The target is a helix-turn-helix domain-containing protein from Micrococcales, possibly just one domain of it: MTDSTITVTAKRWTHGWELHIGSEDVTQVGSLAHADQQIRDYLDTMDPDVDHSQWTINLVPDQGYEEISQARQARREAEAAEALAAQKIRHVVHTMRHSRGYSITDTAALLGISRARVSQLEKGTDDLVA

The starting design is an 82-residue minibinder: MEFKEFIKKELKELKESFEGNPGVVKGIKKFLDNIENLFKDREAAIKVLKEMLKSVEDEDEKRGLKEFVKYLFKPQGLLRNQ

The predicted pose of the binder on its target:
Amino acid sequence: MTDSTITVTAKRWTHGWELHIGSEDVTQVGSLAHADQQIRDYLDTMDPDVDHSQWTINLVPDQGYEEISQARQARREAEAAEALAAQKIRHVVHTMRHSRGYSITDTAALLGISRARVSQLEKGTDDLVA
Amino acid sequence: MEFKEFIKKELKELKESFEGNPGVVKGIKKFLDNIENLFKDREAAIKVLKEMLKSVEDEDEKRGLKEFVKYLFKPQGLLRNQ
């Protein structure tokens, strides 16, 4: 694919934001709300033979970027882990209750969860409470 | 210095540097002749600049012209965004 992602670093200054497109290309906006269009105008002007309309512009601040990126990734990983754990627990409850014939009480004891929780997971109603 | 007068000065210097390139000179003349309108019409200004850059085949000359275009997109330039 010819689609591309370009990372642009926003540096705050007295009257707005410098937009650093790589190491040698800089432009500016007064508000980051206009950054996407300004960056596209710059790229289209500098490389007129390339259509940049489908490029993804990843706008990041020059300060705190690593911390923000790490926090976002940690949140995505936690969400994925929670979803996987929910899937696994639901599967185990179903196996214990229906394939192995364990009681709700024994299933709850084995999994370290309440009897009410076993009943919810067994019926699949947890997703419907949302 | 008046911002318009500064840009005119830069355009005249660029014209001297590219006297052998009719495409670039034509584009600079459009800016000089219509500077008030081009300050207000980003799309028209960008179109002229694209035509100028497409007219340059030599990589060193193109790089030089690109430095002027970069200047226009900086905080003091015609194509800054407020």

The site on the target comprises a helical face (H34, Q38, D41, Y42, D44, T45, M46), a strand running through D25 to V29, and loop residues including W13, G30, D47 and P48. The binder meets it with helices 3 and 4 and a C-terminal loop. All structures, and the effect of each mutation, are computed rather than measured.

## Variant 1: position 73

F to Q at position 73 is predicted to be unfavorable for binding. The helix 4 phenylalanine rests against target D41, Y42 and T45, whereas the glutamine variant cannot be placed reliably. This patch probably needs a broad nonpolar side chain.

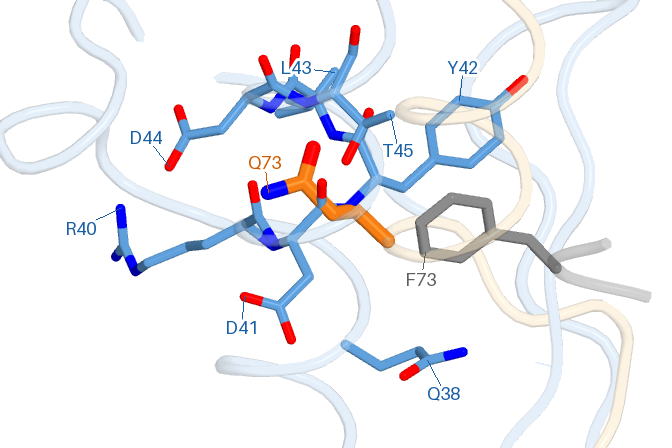
F to Q at position 73, overlaid on the earlier pose near target D41, Y42 and T45, with the old side chain gray, the new orange and target residues blue. Each close-up shows one of several predicted models, with close polar atoms joined by dashes; the text goes by what most predictions agree on, which may be fewer bonds.

## Variant 2: position 70

With K to M at position 70, the target is expected to be held more weakly. The helix 4 lysine forms a salt bridge with target D25 and lies against Y42 and M46. Methionine is similarly long but uncharged, and no dependable pose emerges, suggesting that the charge matters.

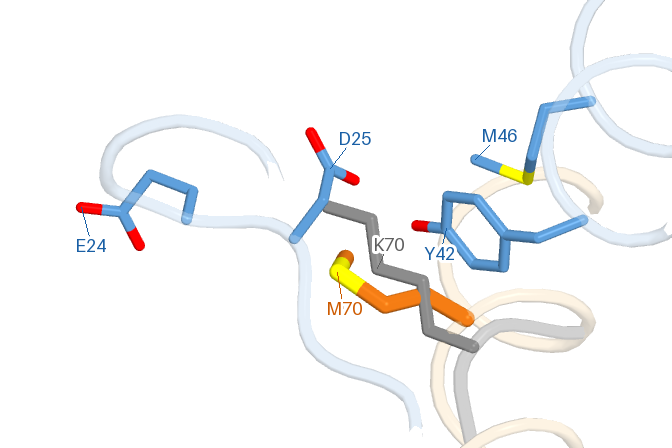
K to M at position 70, near target D25, Y42 and M46.

## Variant 3: position 82

The variant with Q to D at position 82 is predicted to bind about as well as the working design. The terminal glutamine only grazes target Q28 and G30. Aspartate hydrogen-bonds to Q28, perhaps gaining little because water competes at a chain end. The mutation is not kept.

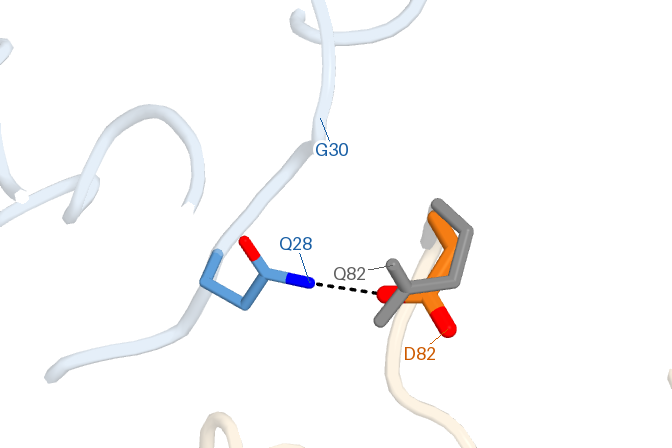
Q to D at position 82, beside target Q28 and G30.

## Variant 4: positions 46, 80 and 81

Together, I to L at position 46, R to T at position 80 and N to I at position 81 produce a predicted gain in binding. In helix 3, leucine touches target D41 as isoleucine did. In the loop, threonine settles against target Q28, which arginine only brushed. Binder I81 gives up asparagine's backbone bonds with target Q28, keeps the one with G30, adds one to Q38 and lies along H34, Q37 and Q38. Better loop packing may explain the gain, though no mutation is isolated. All three enter the working design.

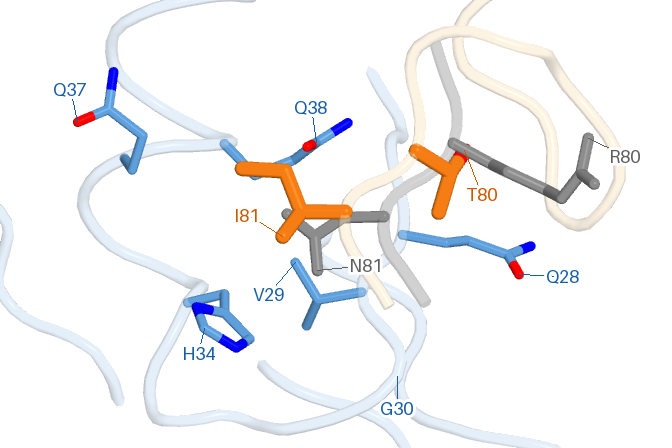
N to I at position 81 and R to T at position 80, with target Q28, G30, H34, Q37 and Q38.

## Variant 5: positions 50, 54 and 76

K to R at position 50, K to R at position 54 and Q to G at position 76 are jointly predicted to be highly favorable. In helix 3, R50 retains lysine's packing on target D44, T45 and P48. It adds a salt bridge and a hydrogen bond to D41, plus a hydrogen bond to T45, as suits arginine's several donor groups. Binder R54 still touches target P48, and loop residue G76 makes a new backbone hydrogen bond to target Q28. The three share the credit and are carried forward.

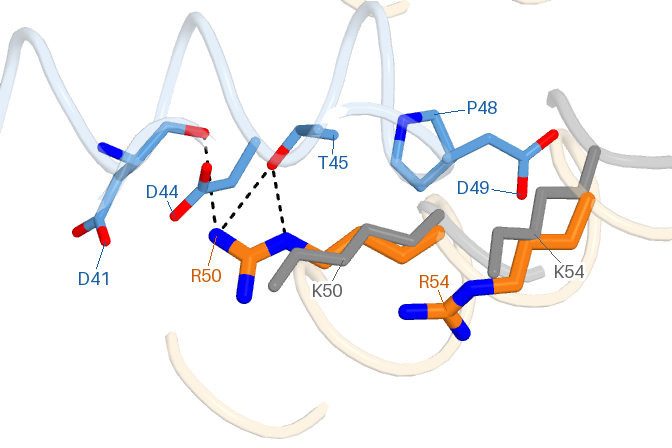
K to R at positions 50 and 54, near target D41, D44, T45 and P48.

## Variant 6: position 3

With F to M at position 3, the target is expected to be held more tightly. Neither side chain in this helix 1 position makes lasting contact with the target, so the contacts do not explain the gain. The methionine joins the working design.

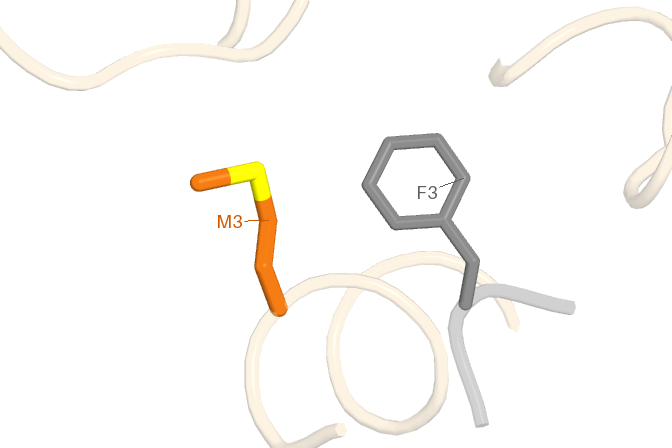
F to M at position 3, with the old binder overlaid on the new pose and no target residue close enough to draw.

## Variant 7: position 70

The variant with K to L at position 70 is predicted to bind more weakly than the working design. Leucine touches target D25 but cannot form lysine's salt bridge, and it loses contact with M46. As with methionine, the missing charge is the likely cost.

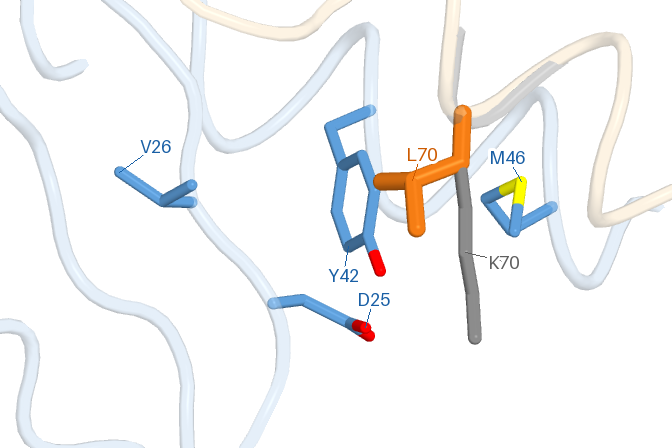
K to L at position 70, near target D25, Y42 and M46.

## Variant 8: positions 42, 70 and 79

R to F at position 42, K to A at position 70 and L to Y at position 79 produce a large predicted loss. The original residues supply salt bridges to target D41 and D25 and hydrogen bonds to Q38. The variant has no reliable pose. Removing two positive charges opposite acidic residues is a plausible cause, although the tyrosine may contribute.

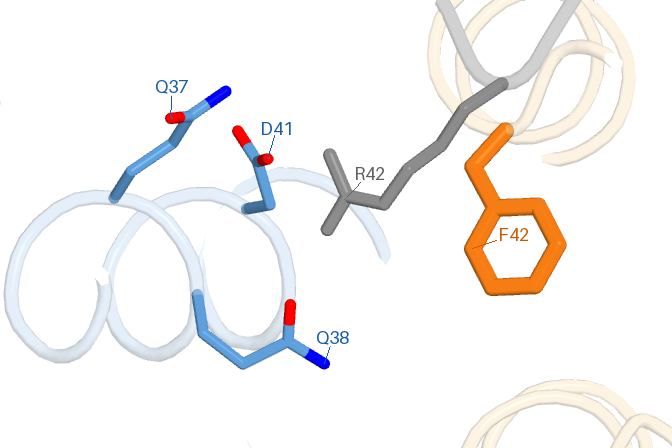
R to F at position 42, overlaid on the earlier pose near target Q37, Q38 and D41.

## Variant 9: position 46

L to F at position 46 is predicted to be strongly unfavorable. Leucine touches only target D41, while phenylalanine also reaches Q38, Y42 and T45. However, binder R50 loses its salt bridge and hydrogen bond to D41. The ring probably crowds this polar network, so wider contact need not help.

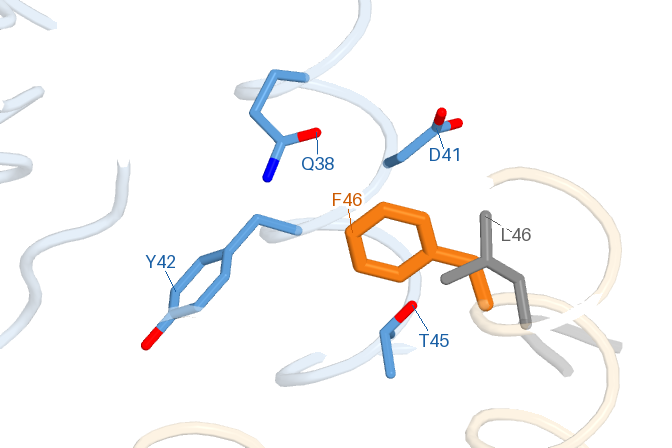
L to F at position 46, against target Q38, D41, Y42 and T45.

## Variant 10: positions 50, 76 and 79

With R to M at position 50, G to D at position 76 and L to H at position 79, the expected hold on the target is far weaker. No trustworthy pose remains. Methionine cannot reproduce arginine's bonds to target D41 and T45, and the loop mutations may disturb backbone bonds to target Q28 and Q38. These effects cannot be separated.

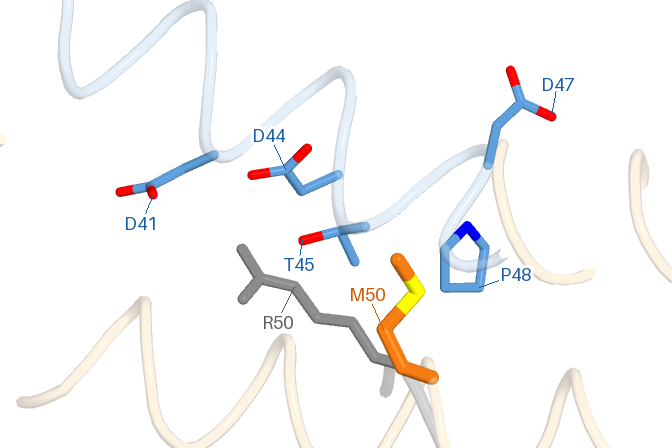
R to M at position 50, overlaid on the earlier pose near target D41, T45 and P48.

## Variant 11: positions 50, 80 and 82

Combining R to K at position 50, T to L at position 80 and Q to Y at position 82 gives much weaker predicted binding than the working design. Lysine keeps the packing but none of arginine's polar bonds, suggesting that charge alone is insufficient here. The loop also rearranges: L80 bonds to target Q38 and Y82 meets target H34, but binder I81 loses its backbone pairing with target G30. Either region could be responsible.

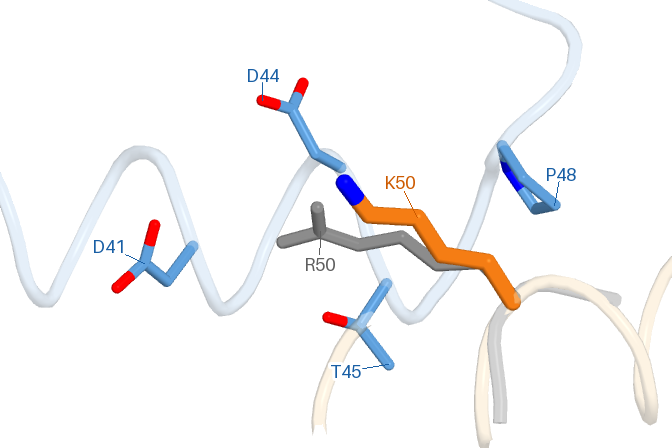
R to K at position 50, near target D41, D44, T45 and P48.

## Variant 12: positions 43, 73 and 76

E to L at position 43, F to H at position 73 and G to A at position 76 produce a steep predicted loss. Leucine removes a negative charge near target D41, which might ordinarily help. Histidine hydrogen-bonds to target T27 and Q38 but abandons phenylalanine's packing on D41 and T45. Alanine loses glycine's bond to target Q28, and binder R50 releases target D41. The new polar contacts apparently cannot offset these losses.

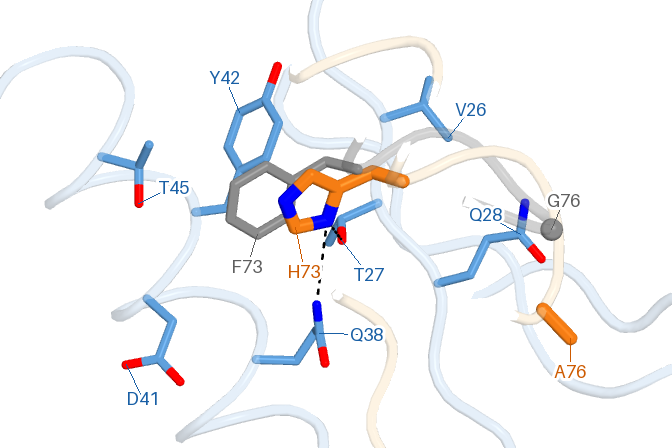
F to H at position 73 and G to A at position 76, near target T27, Q28, Q38 and Y42.

## Variant 13: position 42

R to N at position 42 is predicted to be very unfavorable. From helix 3, arginine hydrogen-bonds to target Q38 and pairs with D41. The shorter, neutral asparagine yields no dependable pose, implying a need for reach, charge or both.

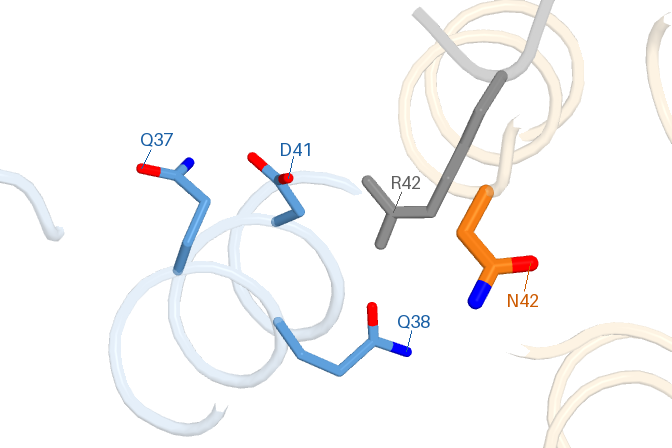
R to N at position 42, near target Q37, Q38 and D41.

## Variant 14: position 69

With V to E at position 69, the target is expected to be held far more weakly. The helix 4 valine nestles against target T45 and M46, which glutamate scarcely reaches. A negative charge probably suits this largely nonpolar patch poorly.

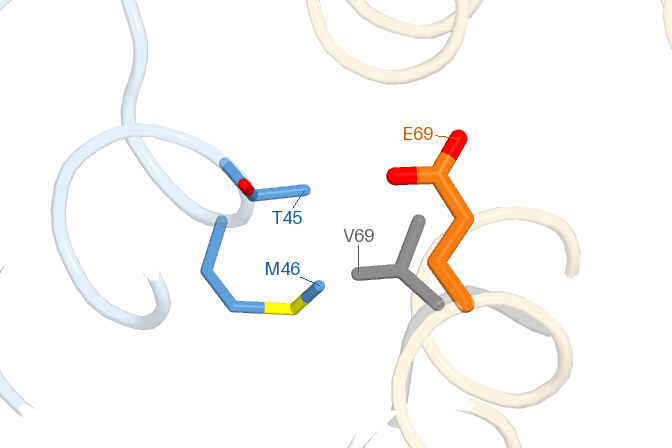
V to E at position 69, beside target T45 and M46.

## Variant 15: positions 69, 81 and 82

The variant with V to I at position 69, I to L at position 81 and Q to N at position 82 is predicted to bind less well than the working design. Binder I69 loses target T45, and L81 loses the backbone bond to target Q38, while N82 gains one to target H34. Binder R50 again releases target D41. Even conservative mutations seem able, in combination, to shift the fit.

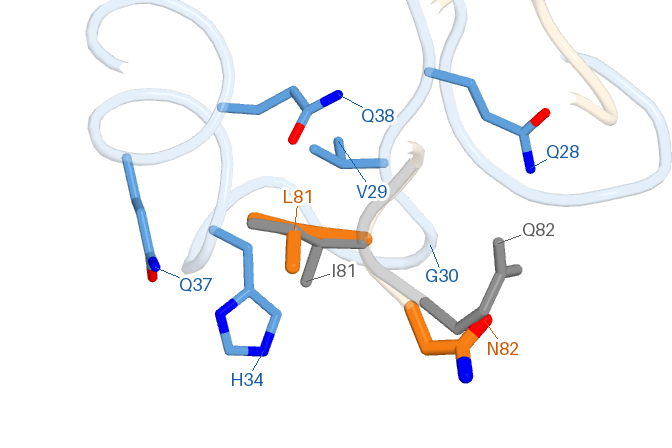
I to L at position 81 and Q to N at position 82, near target G30, H34 and Q38.

## Variant 16: positions 42, 53 and 54

R to I at position 42, L to Q at position 53 and R to K at position 54 produce a large predicted loss. Isoleucine forfeits arginine's bonds to target Q38 and D41. In helix 3, glutamine trades leucine's packing on target M46 for hydrogen bonds to the T45 and M46 backbone, while lysine still touches P48. Variant 13 makes position 42 the main suspect.

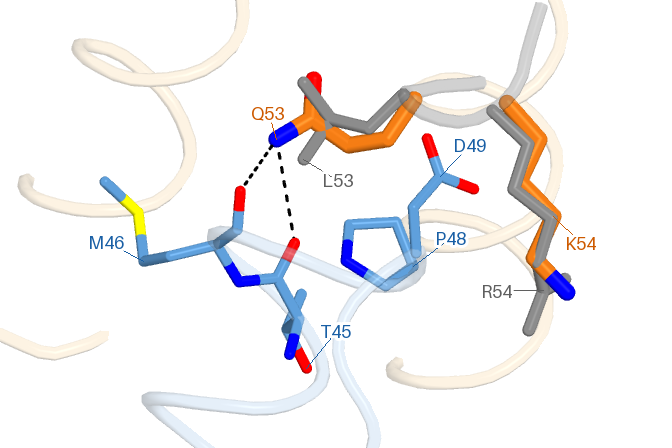
L to Q at position 53 and R to K at position 54, near target T45, M46 and P48.

## Variant 17: position 54

R to N at position 54 is predicted to be unfavorable. Both residues touch target P48, but with asparagine, binder R50 loses its polar bonds to target D41 and T45. The effect may therefore be indirect.

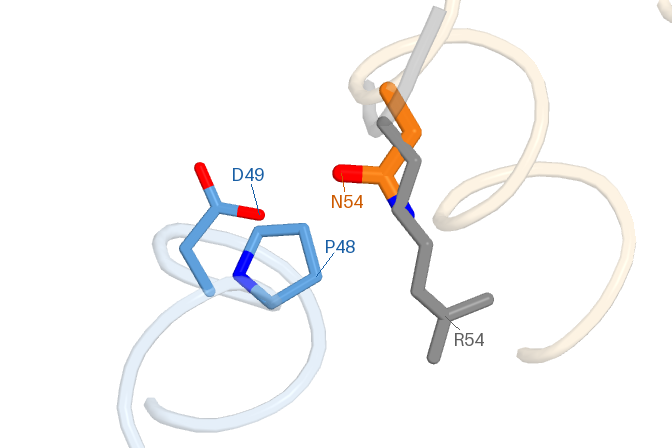
R to N at position 54, beside target P48 and D49.

## What the target wants

The best design is variant 6, which includes the mutations of variants 4 and 5 and is predicted to bind far better than the start.

Its sequence is: MEMKEFIKKELKELKESFEGNPGVVKGIKKFLDNIENLFKDREAALKVLREMLRSVEDEDEKRGLKEFVKYLFKPGGLLTIQ

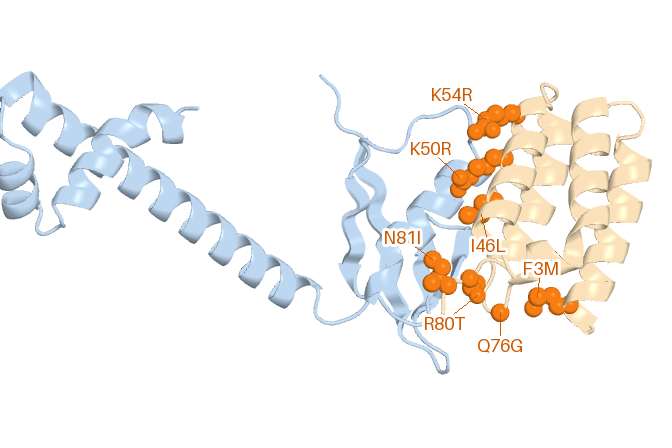
The final complex, with the target pale blue, the binder pale orange and side chains that differ from the start as orange spheres.

The predictions favor long, positive side chains opposite the target's acidic residues: arginine at binder positions 42 and 50 for target D41, and lysine at 70 for target D25. Arginine is also preferred to asparagine at 54.

They favor nonpolar packing alongside these charges, with phenylalanine at 73 against target Y42 and T45, valine at 69 against T45 and M46, and a moderately sized leucine at 46. In the binder's loop, G76, T80 and I81 fit along target Q28, G30 and Q38, although their support comes only from combined mutations.

The predictions argue against neutralizing binder positions 42 or 70, putting polar residues at 69 or 73, or placing a bulky ring at 46. Extra contacts are not expected to pay if they cost binder R50 its bonds to target D41.